Client: How can a nanobody grip a mostly helical surface where hydrophobic side chains lie among polar and positively charged ones? The target is a type II toxin-antitoxin system VapC family toxin from an unclassified Bifidobacterium.

Target: MIILDTNVVSETFKEDPDSHVAQWLKKQQPSSLRLCSITVAELLYGLRLMPEGRKKRDLSILITRTLLKYNGRTLSFDAASANNYAAIASQRKRAGHNVSIFDTQIAGIAAANHCSIATRNTKDFEDSGLDIINPWEYEG

Starting nanobody, numbered sequentially: EVQLVESGGGLVQAGGSLRLFCAASGFTLSDYHFAWLRQAPGKRREWVALILSDGSADYADSVKDRFTISRDNAKNTVSLQMNSLKPEDTAIYFCARINVVRFDLWGQGTQVTVSS

Predicted structure:
């Protein structure tokens, strides 16, 4: 099972998405892919910051369709995620990393659900103990 | 009581038209997004049309340019105009309310049958 980080999901909204990301997504079984509540929050927040207009309306449709597509496959930040958050955050801090709250919450969810993370920013998850995939580096 | 009730289904010949209605009660329609979905015999329920609270609409490729979703916030209704109907459009049609990541309220469905 693979959690898609916000940057992977956002890539699919572009008119000309990165070809490696598109190919990687096409190879995945849809049932193996997950969103998490942190990504939902980031997408909806970004939408609310947009000025009214056609661009906002078009993106509202894309985000709504995407969230519905992942109905039943969107993971929450629950107590088990919080316990894993604390472990990962402390481990990464002791290793000298900058600990981002949002990224560490995603990592906590991934650990609690035994998921890999697909992301462009693999350094954000270094020393998390998780399997990290960069779809932008997919070669076929 | 919070509910959605579909109506307007029936038997129609191929090439014909039908208009479905979804009446909302117990809540204000204007705050929500809605969809029409359908389930043909032996098939999974599939998305047909989507309408956002701001009136923006989108459609499945199979019904694009033939179906039109609309909302009337004053009458608390969502409707689906179906033109150029085909036998493959035969299904039970459901109206559903969207709550962020899921459909949280469903109607009972209305049967549409398109004869050749």
């Amino acid at each position: 099972m693979i959690i898609l980080d916000t940057n992977v999901v956002s890539e699919t909204f572009k008119e000309d998405p990165d070809s490696h990301v598109a190919q990687w997504l096409k190879k995945q079984q849809p049932s193996s892919l997950r969103l998490c509540s942190i990504t939902v929050a980031e997408l909806l927040y970004g939408l609310r910051l947009m000025p009214e207009g056609r661009k906002k309306r078009d993106l509202s449709i894309l985000i709504t369709r995407t969230l519905l597509k992942y109905n039943g496959r969107t993971l929450s930040f629950d107590a088990a995620s919080a316990n894993n958050y604390a472990a990962i955050a402390s481990q990464r801090k002791r290793a000298g990393h900058n600990v981002s709250i949002f990224d560490t919450q995603i990592a906590g969810i991934a650990a609690a659900n035994h998921c890999s993370i697909a992301t462009r920013n693999t350094k954000d998850f270094e020393d998390s103990g998780l399997d990290i995939i960069n779809p932008w580096e997919y070669e076929g | 009581e919070v509910q959605l009730v579909e109506s307007g289904g029936g038997l129609v010949q191929a090439g014909g038209s039908l208009r479905l209605f979804c009446a909302a009660s117990g809540f204000t329609l204007s705050d929500y997004h809605f969809a029409w979905l359908r389930q043909a015999p032996g098939k999974r329920r599939e998305w047909v049309a989507l309408i956002l609270s701001d009136g923006s609409a989108d459609y499945a490729d199979s019904v694009k340019d033939r179906f039109t979703i609309s909302r009337d916030n004053a009458k608390n209704t969502v409707s689906l105009q179906m033109n150029s109907l085909k036998p493959e459009d035969t299904a039970i049609y459901f109206c559903a309310r969207i709550n962020v990541v899921r459909f949280d309220l469903w109607g009972q469905g209305t049967q549409v049958t398109v004869s050749s």

Consultant: All structures and outcomes here are computed, not measured. Initially, the binder's CDR2 loop covers target Ser60, Ile61 and Thr64, its Trp47 and Asp58 meet target Arg65, and CDR3 rests on target Val40, Leu67 and Leu68. Each round changes the reference, the best binder so far.

Client: What about histidine 33 to asparagine and arginine 102 to tyrosine?

Consultant: The pair is predicted to weaken binding. Position 33, in CDR1, stops grazing target Thr64, and position 102, in CDR3, stops grazing target Leu68.

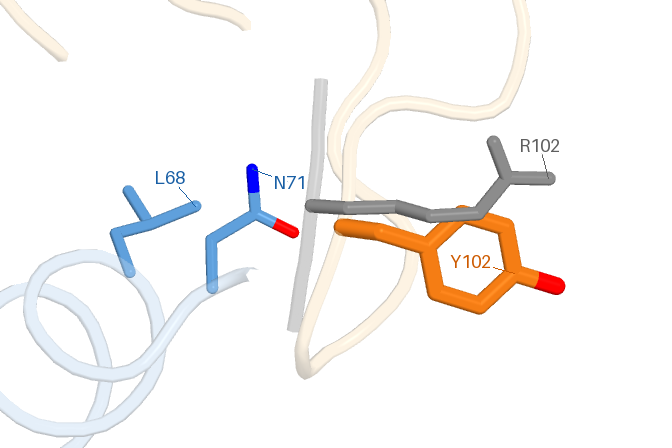
Arginine 102 to tyrosine near target Leu68 and Asn71, with the old side chain gray, the new orange and target residues blue. Only one of the repeated predictions is pictured each time, with dashes for its possible hydrogen bonds; the text goes by what most predictions agree on, which may be fewer bonds.

Client: Leucine 52 to phenylalanine, serine 56 to glycine, valine 100 to leucine and valine 101 to proline?

Consultant: This variant is predicted to bind more weakly. The binder shifts, separating its Trp47 from target Arg65, and Gly56, lacking a side chain, loses target Ile61.

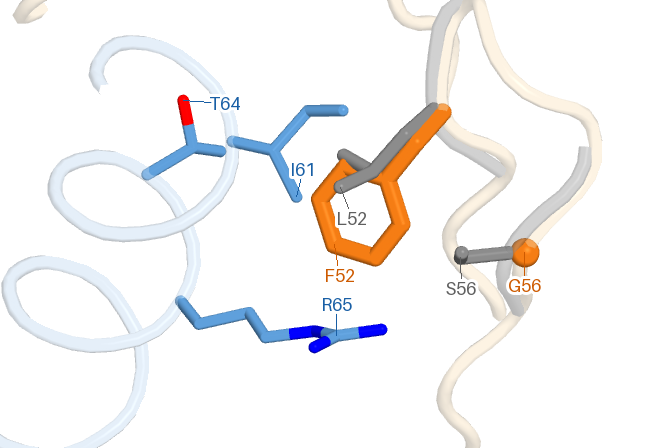
Leucine 52 to phenylalanine and serine 56 to glycine by target Ile61, Thr64 and Arg65, with the old binder superimposed.

Client: Leucine 52 to valine and valine 101 to phenylalanine?

Consultant: Binding is far less likely, by the model, and no reliable placement emerges. Valine may be too short to cover target Ile61, or phenylalanine too bulky beside target Val40 and Leu67.

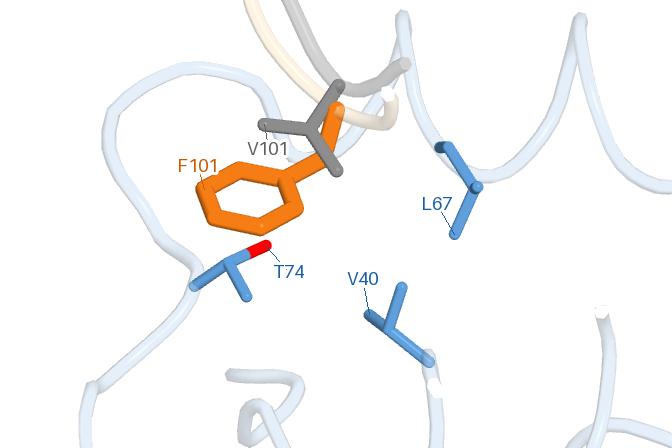
Valine 101 to phenylalanine by target Val40, Leu67 and Thr74.

Client: Leucine 52 to glutamate, aspartate 54 to proline, serine 56 to alanine and aspartate 58 to arginine?

Consultant: These are computed to be very unfavorable. The geometry is uncertain, but binder Arg58 would put a positive charge where aspartate forms a salt bridge with target Arg65.

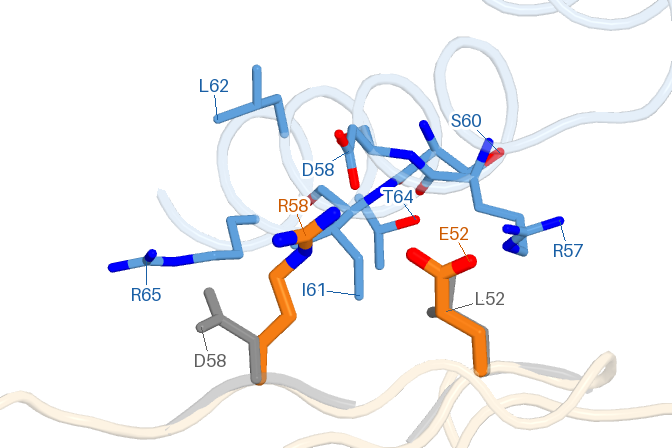
Leucine 52 to glutamate and aspartate 58 to arginine, overlaid on the reference near target Ile61 and Arg65.

Client: Leucine 52 to asparagine, valine 100 to tryptophan, valine 101 to alanine and arginine 102 to histidine?

Consultant: The design is predicted to bind much more weakly. Binder Asn52 hydrogen-bonds to target Ser60 and Thr64, and binder Trp100 reaches target Leu44 and Arg48. Perhaps those bonds cannot repay the cost of stripping water from an amide.

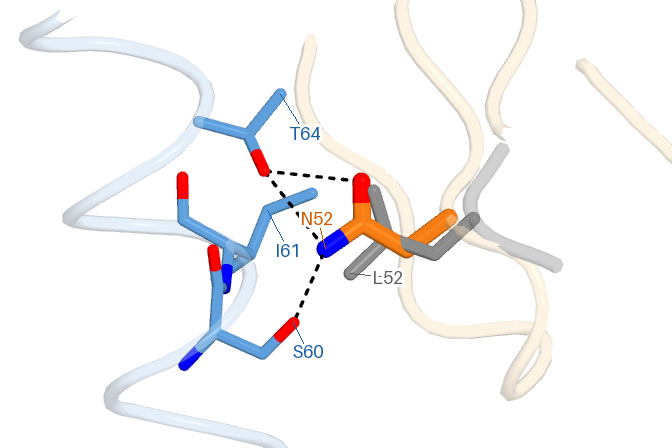
Leucine 52 to asparagine against target Ser60, Ile61 and Thr64.

Client: Valine 101 to threonine and arginine 102 to alanine?

Consultant: Together they are predicted to strengthen binding, and both enter the reference. The more polar Thr101 only brushes target Val40 and Leu67 but approaches Asn71 and Thr74, which may suit its hydroxyl. Binder Leu50 gains contact with target Arg65.

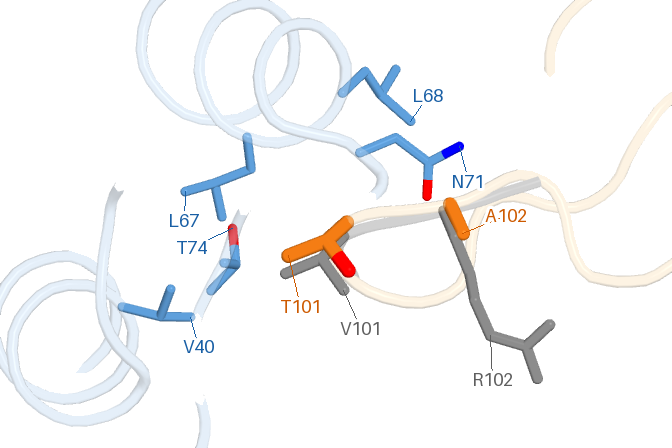
Valine 101 to threonine and arginine 102 to alanine near target Val40, Leu67 and Asn71.

Client: Leucine 52 to glutamine and phenylalanine 103 to methionine?

Consultant: This variant is far less likely to bind, by the model. Its placement is unresolved, but both changes disturb hydrophobic contacts, with target Ile61 and Leu68 respectively.

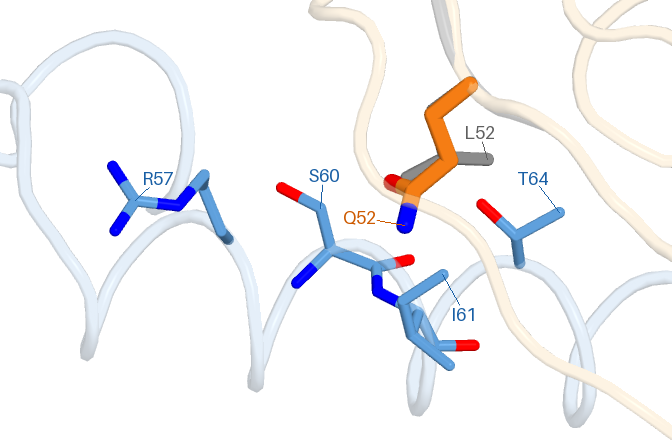
Leucine 52 to glutamine, overlaid on the reference near target Ser60, Ile61 and Thr64.

Client: Leucine 50 to valine, aspartate 54 to arginine, isoleucine 98 to methionine and alanine 102 to phenylalanine?

Consultant: They are predicted to weaken binding greatly, leaving no dependable structure. Binder Arg54 might repel target Arg57, and methionine may fit target Thr64 and Leu68 less snugly than isoleucine.

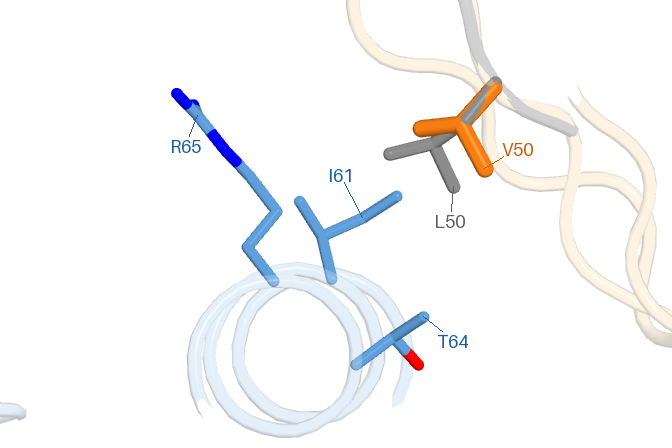
Leucine 50 to valine, overlaid on the reference near target Ile61, Thr64 and Arg65.

Client: Aspartate 54 to asparagine, serine 56 to alanine, threonine 101 to aspartate and alanine 102 to arginine?

Consultant: The result is predicted to bind more tightly and becomes the reference. Binder Ala56 keeps target Ile61 and adds Arg57, plausibly because a methyl suits their hydrocarbon portions. Binder Asp101 settles against target Leu67, while positions 54 and 102 touch only lightly. No single change can take the credit.

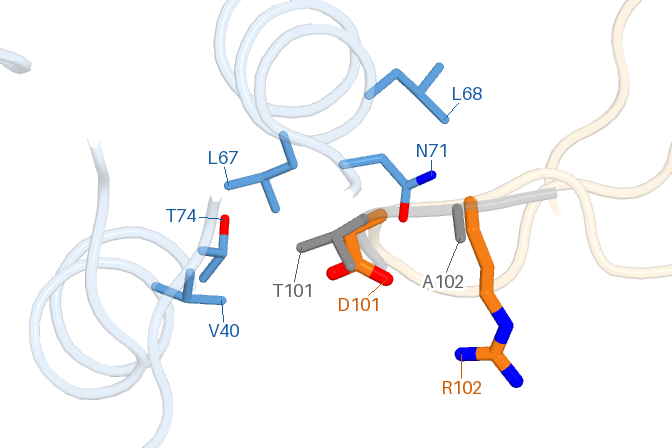
Threonine 101 to aspartate and alanine 102 to arginine near target Leu67, Leu68 and Asn71.

Client: Aspartate 58 to asparagine and arginine 102 to tyrosine?

Consultant: That is computed to be strongly unfavorable. The salt bridge to target Arg65 becomes a hydrogen bond, while position 102 keeps its glancing contacts. Lost charge attraction is the likely cause, though tyrosine may contribute.

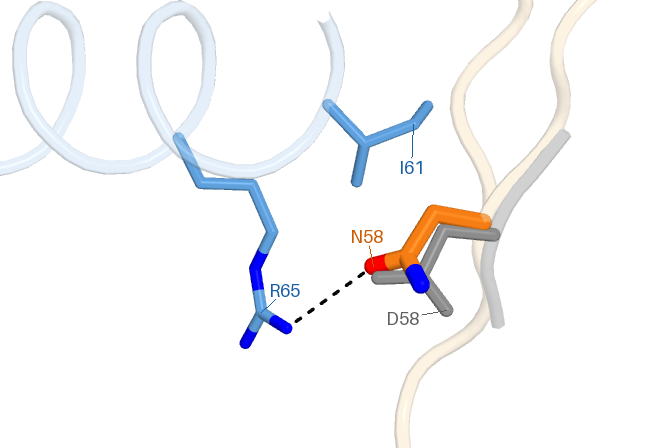
Aspartate 58 to asparagine beside target Ile61 and Arg65.

Client: Asparagine 54 to arginine, aspartate 101 to glutamine, arginine 102 to leucine and phenylalanine 103 to leucine?

Consultant: This design is predicted to bind far more weakly. It docks differently, moving positions 101 and 102 from around target Leu67 and Asn71 toward Leu44, so the new contacts apparently replace a better arrangement.

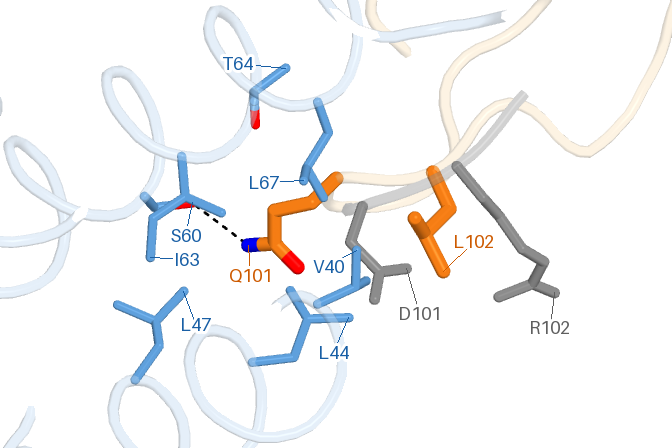
Aspartate 101 to glutamine and arginine 102 to leucine near target Leu44, Ser60 and Thr64, with the old binder superimposed.

Client: Leucine 50 to glycine, asparagine 54 to glutamine, isoleucine 98 to arginine and phenylalanine 103 to serine?

Consultant: By the model, binding is much less likely. No clear pose appears, perhaps because both hydrophobic partners of target Leu68, binder Ile98 and Phe103, turn charged or polar.

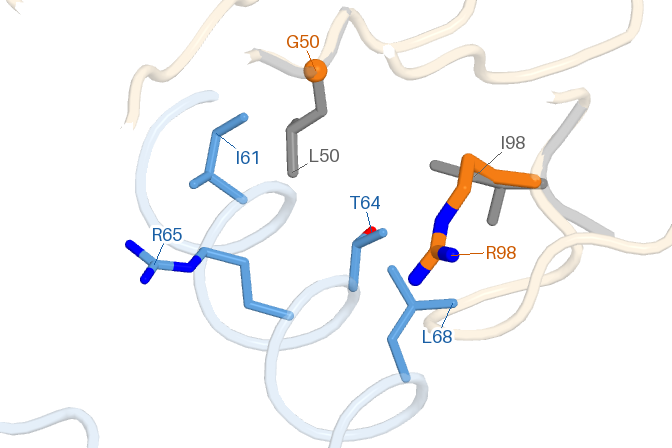
Isoleucine 98 to arginine and leucine 50 to glycine, overlaid on the reference near target Arg65 and Leu68.

Client: Aspartate 31 to threonine, tyrosine 32 to histidine, alanine 57 to isoleucine and asparagine 99 to phenylalanine?

Consultant: This round is predicted to strengthen binding, and all four join the reference. Among them only Ile57 grazes the target, at Ile61, as alanine does. The effect may be indirect, through loop shape: binder Asn54 now hydrogen-bonds to target Ser60, and the backbone of binder Asp101 to target Asn71.

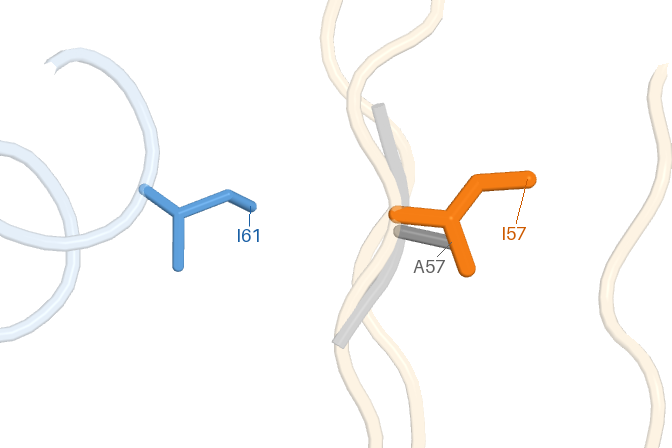
Alanine 57 to isoleucine beside target Ile61.

Client: Leucine 52 to valine, isoleucine 98 to leucine, valine 100 to proline and phenylalanine 103 to histidine?

Consultant: The combination is computed to be very unfavorable. As the binder shifts, its shorter Val52 loses target Ile61, its Leu98 loses target Thr64, and its more polar His103 leaves target Leu68. The bond to target Asn71 also disappears.

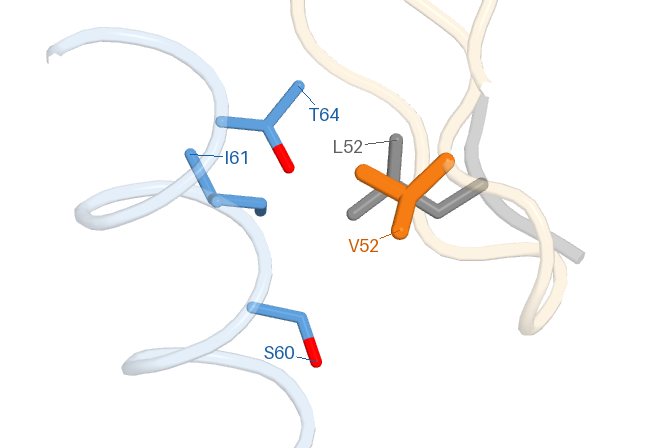
Leucine 52 to valine by target Ser60, Ile61 and Thr64.

Client: Leucine 29 to isoleucine, histidine 33 to asparagine, isoleucine 57 to threonine and aspartate 101 to asparagine?

Consultant: Predicted binding is about the same, so the reference stays. The first three make little or no contact. Binder Asn101 loses the backbone bond to target Asn71 but still lies against Leu67, suggesting that a charge at 101 is dispensable.

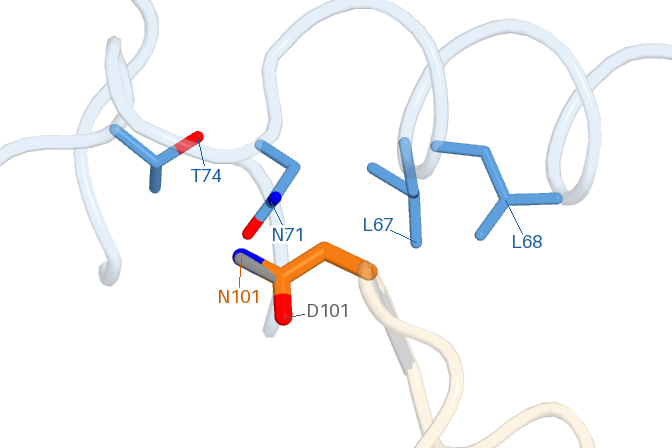
Aspartate 101 to asparagine near target Leu67 and Asn71.

Client: Leucine 29 to valine and phenylalanine 99 to tyrosine?

Consultant: These are computed to be roughly neutral, and the reference stands. Neither position holds a lasting contact with the target, before or after.

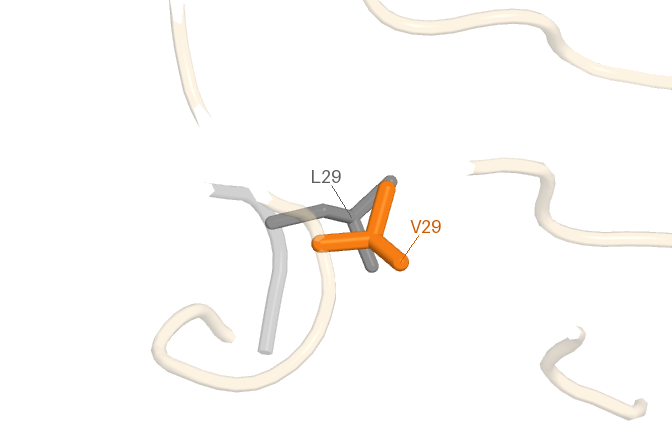
Leucine 29 to valine, with no target residue close enough to draw.

Client: Asparagine 54 to glutamate, alanine 56 to glutamate, aspartate 58 to isoleucine and valine 100 to tyrosine?

Consultant: They are predicted to weaken binding sharply. No trustworthy structure shows why, but isoleucine cannot form the salt bridge to target Arg65, and glutamate at 56 may crowd target Ile61.

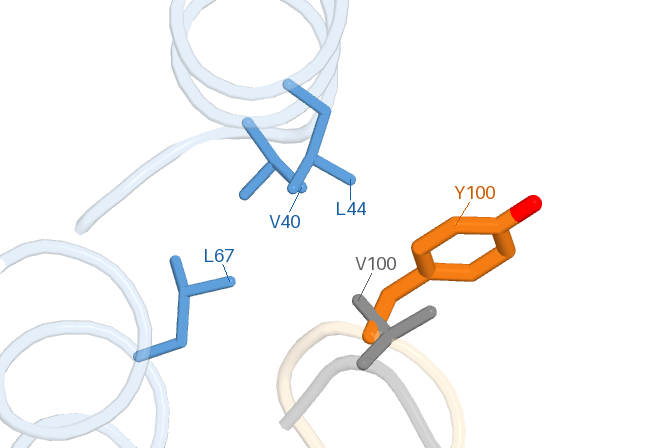
Valine 100 to tyrosine near target Val40, Leu44 and Leu67.

Client: Which design is best overall?

Consultant: The reference from round thirteen, predicted to bind far more tightly than the start: EVQLVESGGGLVQAGGSLRLFCAASGFTLSTHHFAWLRQAPGKRREWVALILSNGAIDYADSVKDRFTISRDNAKNTVSLQMNSLKPEDTAIYFCARIFVDRFDLWGQGTQVTVSS

It carries Thr31, His32, Asn54, Ala56, Ile57, Phe99 and Asp101, with Arg102 restored.

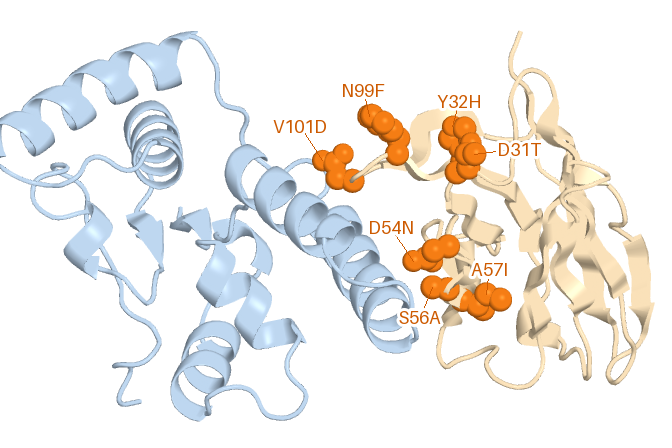
The final complex, with the target pale blue, the binder pale orange and side chains differing from the start as orange spheres.

Client: What does this target want from a binder?

Consultant: The predictions favor hydrophobic packing with polar support. Binder Leu52 covers target Ser60, Ile61 and Thr64, while binder Ile98 and Phe103 cover target Leu68. Target Arg65 takes the binder's aromatic Trp47 and negatively charged Asp58. Around these, the favored design has a small side chain at 56, a hydrogen-bonding amide at 54, and aspartate or asparagine at 101.

The predictions argue against removing the charge at binder position 58 or replacing Leu52, Ile98 or Phe103. Every such variant fares worse, although each carries other changes too, so the individual preferences remain inferences.